# Tuning a minibinder against the toxin HigB-1

The target was the bacterial toxin HigB-1.

Target sequence: MILSFKDKRTEQIREGRATRMDAALQRKAQLKLRYIAVAIDVNDLRSPPGNRLEKLTGDRKGTYSIRVNQQYRSCFRWTPQGAKEVEFTDYH

Starting binder sequence: QFAIYDEIIPLLDEIAKIIIRTLRKLKEATGDEAEIEKKIESVTDDTALAKLEVKRAKYEAEKAAQ

This is the structural model for those sequences.
Amino acid sequence: MILSFKDKRTEQIREGRATRMDAALQRKAQLKLRYIAVAIDVNDLRSPPGNRLEKLTGDRKGTYSIRVNQQYRSCFRWTPQGAKEVEFTDYH
Amino acid sequence: QFAIYDEIIPLLDEIAKIIIRTLRKLKEATGDEAEIEKKIESVTDDTALAKLEVKRAKYEAEKAAQ
Repeated sequence: MILSFKDKRTEQIREGRATRMDAALQRKAQLKLRYIAVAIDVNDLRSPPGNRLEKLTGDRKGTYSIRVNQQYRSCFRWTPQGAKEVEFTDYH
Repeated sequence: QFAIYDEIIPLLDEIAKIIIRTLRKLKEATGDEAEIEKKIESVTDDTALAKLEVKRAKYEAEKAAQ
């Protein structure tokens, strides 16, 4: 379950609203957000391996990411009730 | 009662295997390797998501039965 979004664009992607993004990228991003929304446990996101689930460190401790493509990831904070502050972002 | 959810997951895997096998034959016949590999990745992603959705549905059904 997604409990909150960090920005409006990520929310629009989840809802399938029109954005200025490339249509194929937006479809992939929406698919990856559905993974985050339906996961019961954060470790469910290790499959498929292409998600490349990563636990972040430093200033982003407690945050996870999954891969959308070579340039983009979706980041989120995991809680027992679901994901918070979900963000589609450029993560290099 | 909840066994139907467990029965669906192997069926999703079998369907994905059939689709991927067909795509590999198409790749051999056409030589469109990059395009067809992208379709195989999409099937793999969609299948994994569908299986997770079934697990979520089972979890919600078990909670509702309490």

All structures were computed, and every change in binding reflects a prediction about the variant's interface rather than a measurement.

## Round 1: Leu52→Glu

Leu52, on the binder's second helix, rested against the target's Val38 and Asp44. In the Leu52→Glu variant, predicted recognition of the target was far poorer, so the starting design remained the current lead. No reliable pose emerged. Glutamate probably suited neither the nonpolar valine nor the like-charged aspartate.

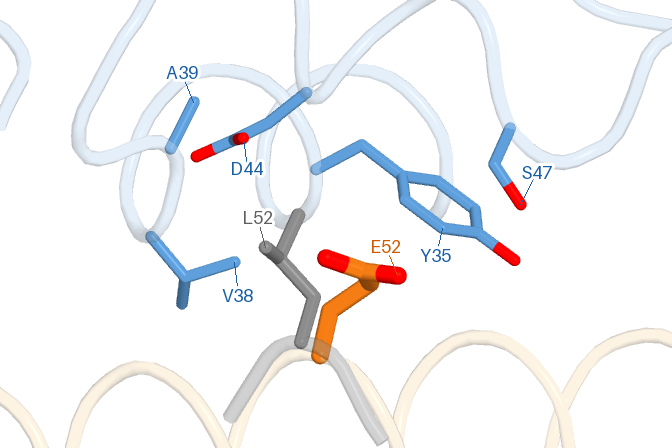
Leu52→Glu near the target's Val38 and Asp44, with the old side chain gray, the new one orange and target residues blue. Here and below, any dashes link polar atoms that lie close in one sampled model; the text counts only contacts that most of the models share.

## Round 2: Leu49→Ile

Leu49, a turn earlier, touched the target's Leu31, Arg34 and Tyr35, with a backbone hydrogen bond to Tyr35. The predicted call for isoleucine was little change in binding, and it was not kept. It retained only the packing against Arg34 and Tyr35, but new hydrogen bonds from the binder's Asp45 and Arg56 may have compensated.

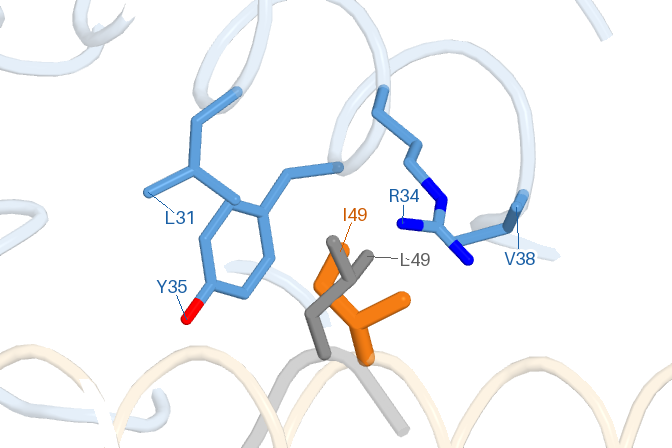
Leu49→Ile with the target's Leu31, Arg34 and Tyr35.

## Round 3: Asp46→Ser

The binder's Asp46 only grazed the target's Leu31. Serine was modelled here and appeared to leave binding unaffected, so the current lead stood. Serine was just as peripheral, which likely explained the result. A new salt bridge from the binder's Asp45 to the target's Lys32 brought no evident benefit.

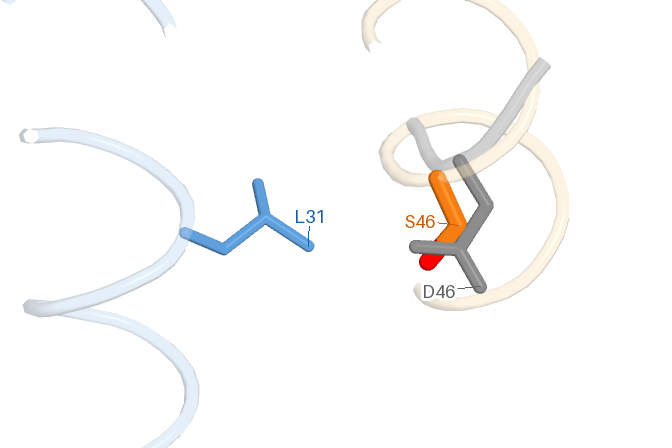
Asp46→Ser beside the target's Leu31.

## Round 4: Arg56→Ala

The binder's Arg56 lay against the target's Val38 and hydrogen-bonded to the backbone of Ala39. In the alanine variant, computed recognition was poorer, and the mutation was dropped. Alanine touched only the target's Ile40, and the binder's Leu49 lost its hydrogen bond. Arginine's reach and ability to donate hydrogen bonds probably both mattered.

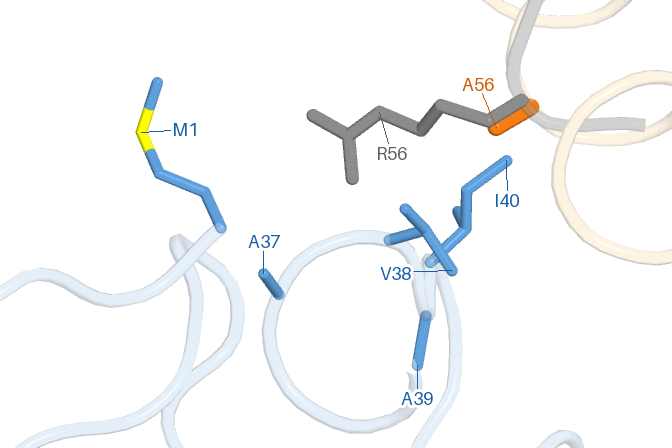
Arg56→Ala with the target's Val38, Ala39 and Ile40.

## Round 5: Leu49→Ser, Leu52→Phe and Tyr59→Arg

The two binder leucines covered the target's surface from Leu31 to Val38, while Tyr59 leaned on its Ile40. The prediction for these three mutations was much weaker binding, and they were discarded. The complex could not be modelled with confidence. Lost nonpolar packing or crowding by phenylalanine was plausible, but no single mutation could be blamed.

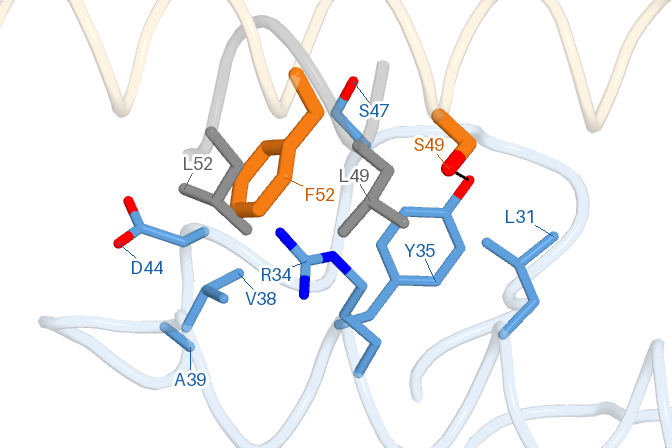
Leu52→Phe and Leu49→Ser with the target's Leu31, Arg34, Tyr35, Val38 and Asp44.

## Round 6: Leu52→Gln

This round returned to the binder's Leu52, next to the target's Val38 and Asp44. The modelled glutamine appeared to impair binding and was not adopted. It kept both neighbours and added a hydrogen bond to Asp44, while the binder's Leu49 lost its own. Even uncharged, a polar group seemed a poor substitute for hydrocarbon beside Val38.

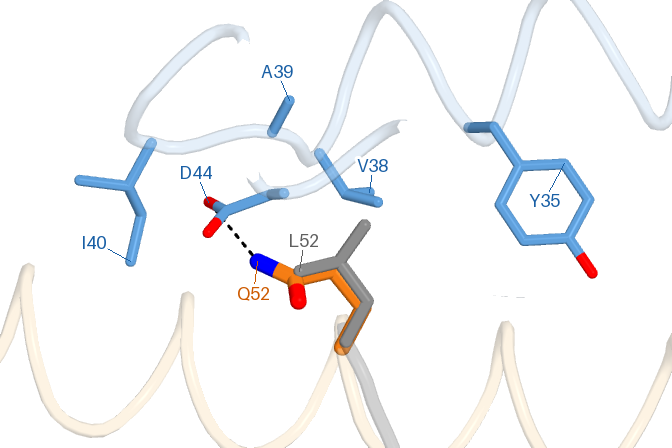
Leu52→Gln with the target's Val38 and Asp44.

## Round 7: Ala48→Phe

The binder's small Ala48 touched the target's Tyr35 and Pro48. In the phenylalanine variant, predicted recognition was far better, and it became the current lead. The ring kept both contacts and also reached the target's Ser47, probably filling space that a methyl group left open. Aromatic rings generally pack well against tyrosine and proline. The binder's Asp45 also paired with the target's Lys32, though that alone had not helped in round 3.

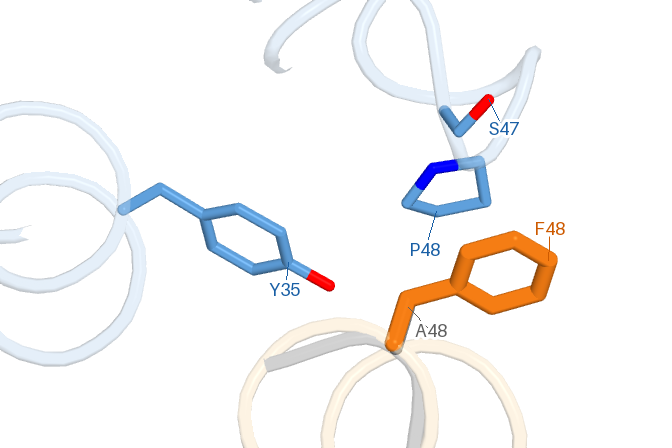
Ala48→Phe with the target's Tyr35, Ser47 and Pro48.

## Round 8: Ser42→Asn

The binder's Ser42 had no consistent contact with the target. Asparagine was predicted to make little difference to binding and was not carried forward. It hydrogen-bonded to the target's Lys28, whose salt bridge passed from the binder's Glu41 to Asp45. The lysine seemed to have traded partners without net gain.

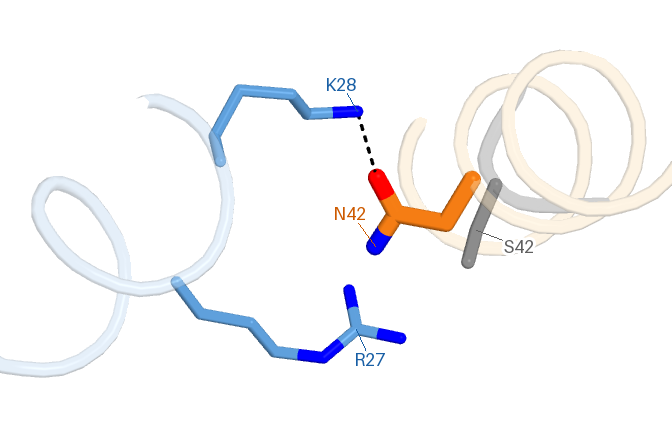
Ser42→Asn near the target's Arg27 and Lys28.

## Round 9: Phe48→Trp, Leu49→Tyr and Arg56→Tyr

The binder's Phe48 and Leu49 both met the target's Tyr35, and Arg56 held the backbone of its Ala39. Modelled together, the three mutations appeared to impair binding severely, leaving the current lead in place. No dependable docking was found. So much aromatic bulk may have overcrowded the interface, although the individual effects were not separable.

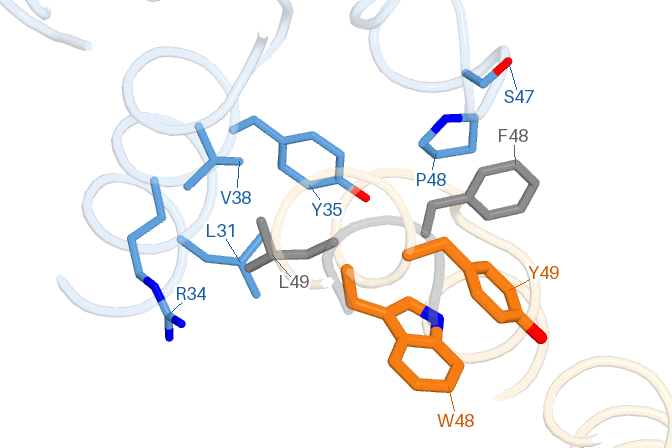
Leu49→Tyr and Phe48→Trp laid onto the earlier pose, with the target's Arg34, Tyr35, Ser47 and Pro48.

## Round 10: Asp45→Tyr, Leu52→Val and Glu53→Asp

The binder's Asp45 and Glu53 formed salt bridges with the target's Lys32 and Arg34 respectively, and Leu52 touched its Val38, Ala39 and Asp44. In the triple variant, computed recognition was intact but no better, so it was set aside.

The pose shifted. Tyr45 packed against the target's Leu31, Arg34 and Tyr35, and Val52 against Val38, Ile40 and Asp44. Asp53 made no lasting contact, and the binder's Phe48 left the target's Ser47 and Pro48 for Val38. New packing may have offset the lost contacts.

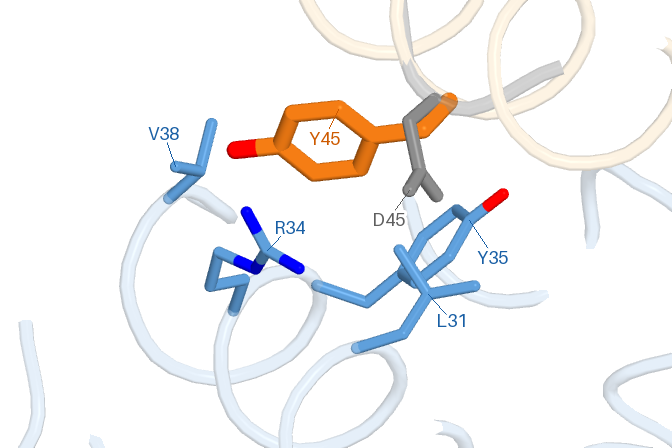
Asp45→Tyr with the old binder laid onto the new pose, near the target's Leu31, Arg34 and Tyr35.

## Round 11: Glu53→Met

Besides pairing with the target's Arg34, the binder's Glu53 touched Val38. The predicted call for methionine was reduced binding, and glutamate stayed. Methionine preserved the Val38 contact but could not form the salt bridge, and neighbouring contacts rearranged. The charge pair probably mattered in this pose, even though the shifted variant of round 10 had managed without it.

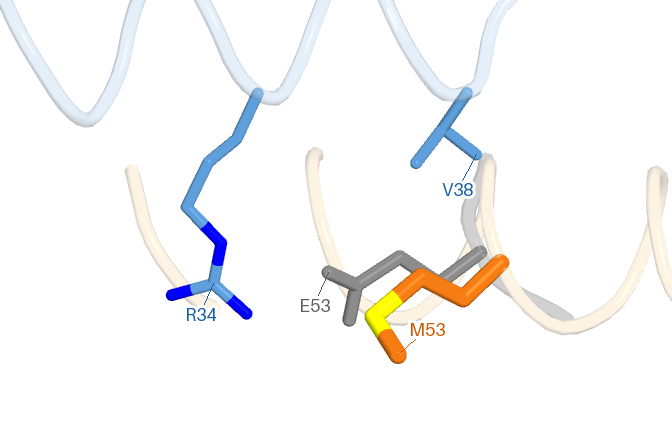
Glu53→Met with the target's Arg34 and Val38.

## Round 12: Glu41→Asp

The binder's Glu41 formed a salt bridge with the target's Lys28. The modelled aspartate appeared to weaken binding and was rejected. It had the same charge but no stable partner, suggesting that a side chain one carbon shorter could not span the gap. The binder's Asp45 picked up Lys28, apparently without making up the loss.

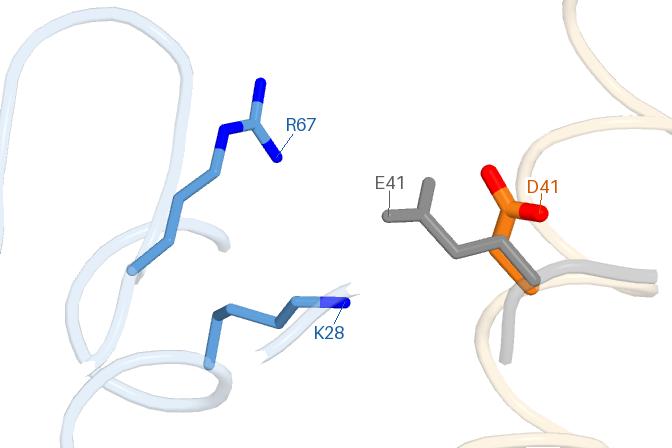
Glu41→Asp with the target's Lys28 and Arg67.

## Round 13: Arg56→Phe

The binder's Arg56 still lay along the target's Val38 and bonded to the Ala39 backbone. In the phenylalanine variant, predicted recognition was far poorer, and arginine was retained. The model gave no trustworthy arrangement. Like alanine, phenylalanine lacks a side-chain hydrogen-bond donor, and its rigid ring may also have fitted badly.

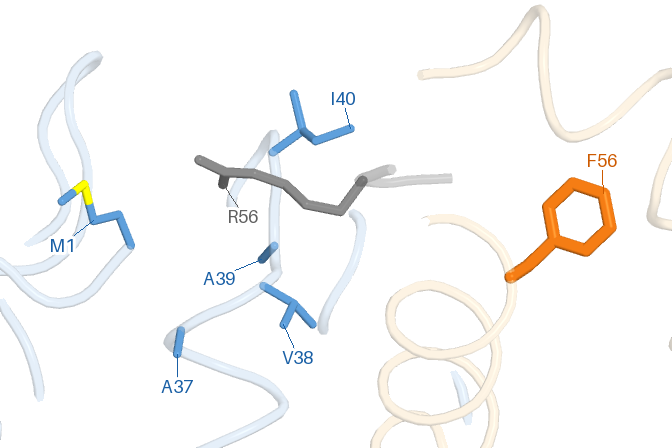
Arg56→Phe laid onto the earlier pose, with the target's Val38, Ala39 and Ile40.

## Round 14: Phe48→Leu, Leu52→Val and Arg56→Asn

These binder positions met the target at Tyr35 and Pro48, at Val38 and Asp44, and at Ala39, respectively. The combination was predicted to reduce binding sharply, and the current lead held. Its placement on the target was uncertain. Shrinking three contact residues at once probably removed too much packing, though valine had been tolerated in different company in round 10.

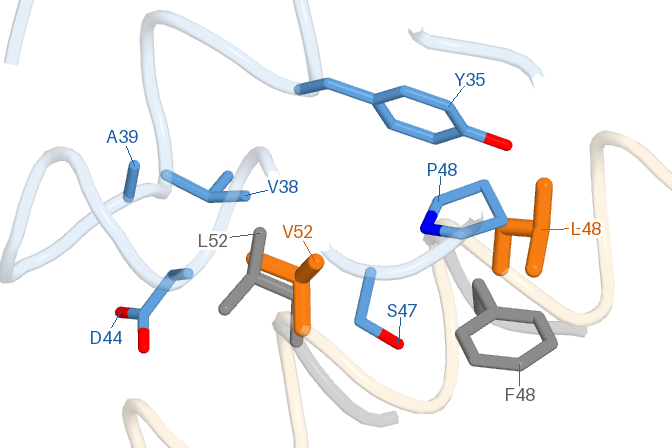
Phe48→Leu and Leu52→Val with the target's Tyr35, Val38, Asp44 and Pro48.

## Round 15: Glu14→Arg, Asp46→His and Glu62→Gln

The binder's Glu14, on the first helix, and Glu62, on the second, had no persistent target contacts, while Asp46 just brushed the target's Leu31. Modelled as a set, the mutations appeared to enhance binding, and all three entered the current lead.

His46 packed against Leu31, and the binder's Arg56 gained contact with the target's Ile40. Arg14 and Gln62 stayed out of the interface. Histidine's larger surface was a plausible contributor, but so was the change in overall charge, and none of the three was tested alone.

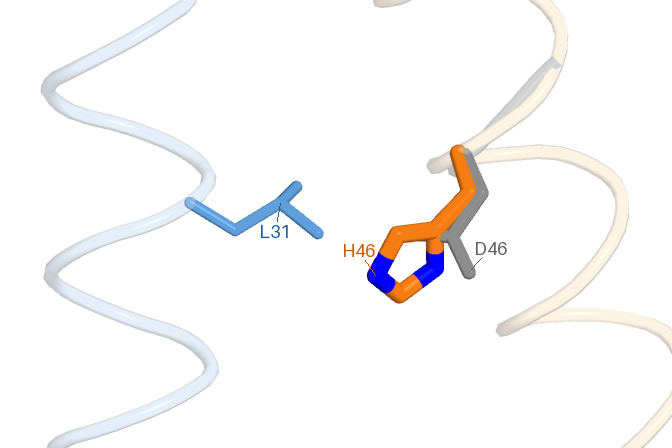
Asp46→His beside the target's Leu31.

## Round 16: Glu41→Lys, Leu49→Tyr and Arg56→Tyr

The binder's Glu41 now paired with the target's Lys28 and Arg67, while Leu49 touched its Arg34 and Tyr35, and Arg56 its Ala39 and Ile40. In this variant, predicted recognition was much poorer, and nothing was kept. No convincing complex formed. Lysine would have faced two positive charges, but both tyrosines had also featured in round 9's decline, so the cause remained open.

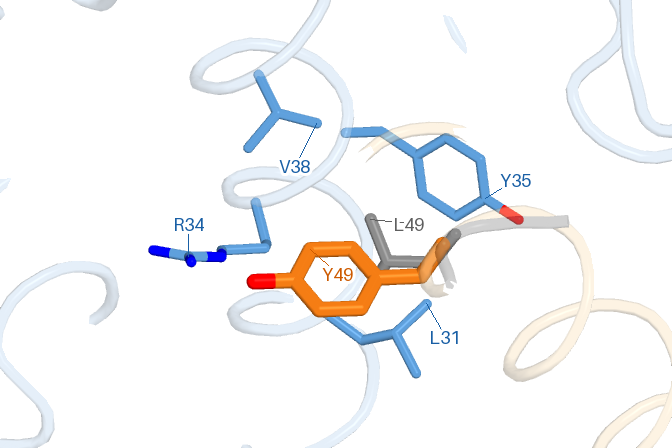
Leu49→Tyr laid onto the earlier pose, with the target's Arg34 and Tyr35.

## Round 17: Asp45→Ile, Leu49→Tyr and Leu52→His

The binder's Asp45 contacted the target's Leu31, Lys32 and Tyr35, with Leu49 and Leu52 continuing along Arg34 and Val38. The predicted call was a large loss of binding, so the current lead was unchanged. The pose was unresolved. Every variant containing Tyr49 had fared badly, hinting at limited room, although the other two mutations could equally have been responsible.

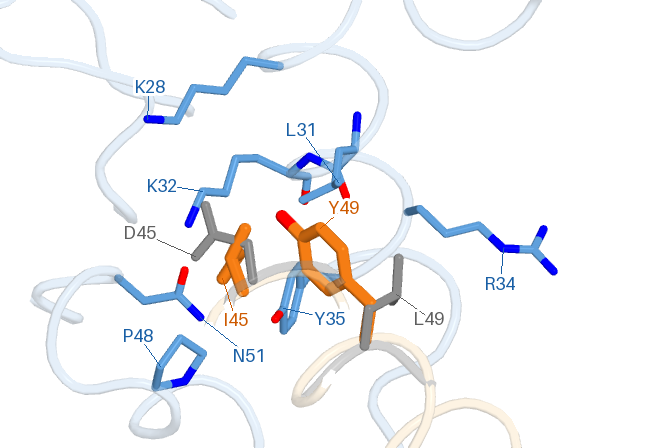
Asp45→Ile and Leu49→Tyr laid onto the earlier pose, with the target's Leu31, Lys32, Arg34 and Tyr35.

## Round 18: Leu52→Gln

Glutamine was modelled again at binder position 52, where leucine now touched the target's Val38, Ala39 and Asp44. It appeared to impair binding greatly and was not kept. Gln52 hydrogen-bonded to Asp44 and the backbone of the target's Ile40, but the pose shifted. The binder's Asp45 lost its bonds to the target's Lys32 and Tyr35, and His46 left Leu31. The added hydrogen bonds seemingly came at the expense of the wider fit.

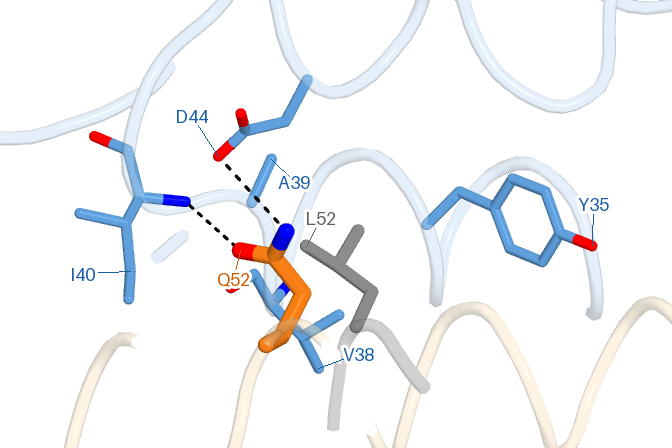
Leu52→Gln with the target's Val38, Ile40 and Asp44.

## The best design

The best design came from round 15 and carried Glu14→Arg, Asp46→His, Ala48→Phe and Glu62→Gln. Its interface was modelled confidently, and its predicted binding was far better than that of the starting design.

Final binder sequence: QFAIYDEIIPLLDRIAKIIIRTLRKLKEATGDEAEIEKKIESVTDHTFLAKLEVKRAKYEAQKAAQ

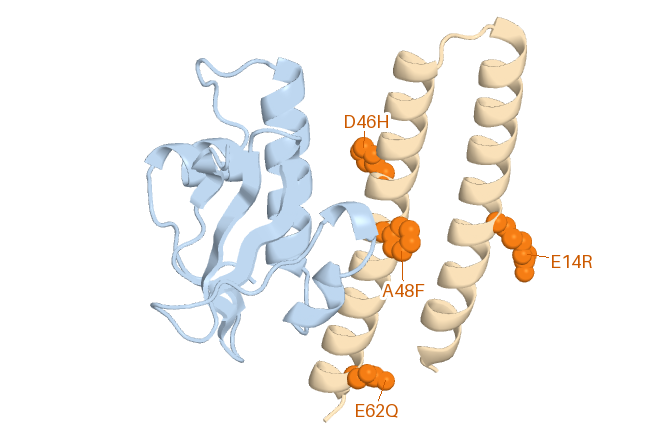
The final complex, with the target pale blue, the binder pale orange and the side chains that differ from the start as orange spheres.

## What this target wants from a binder

The predictions favored a largely nonpolar core on the binder's second helix. Phenylalanine at position 48, against the target's Tyr35, Ser47 and Pro48, gave the clearest gain. Position 49 accepted leucine or isoleucine beside the target's Arg34 and Tyr35, and position 52 preferred leucine to polar residues beside its Val38.

Around that core, the predictions favored long charged side chains on the binder: Glu41 for the target's Lys28 and Arg67, Glu53 for its Arg34, and Arg56 for its Ala39 backbone. The binder's Asp45, His46 and Tyr59 added contacts with the target's Lys32, Leu31 and Ile40 respectively, though their separate contributions were not established.

The models argued against shortening the binder's Glu41, making position 53 nonpolar, putting glutamate or glutamine at 52, or replacing Arg56 with alanine or phenylalanine. Tyrosine at 49 was suspect, but only in combinations. Extra hydrogen bonds alone did not improve predicted binding, whereas fuller packing that preserved the existing pose did.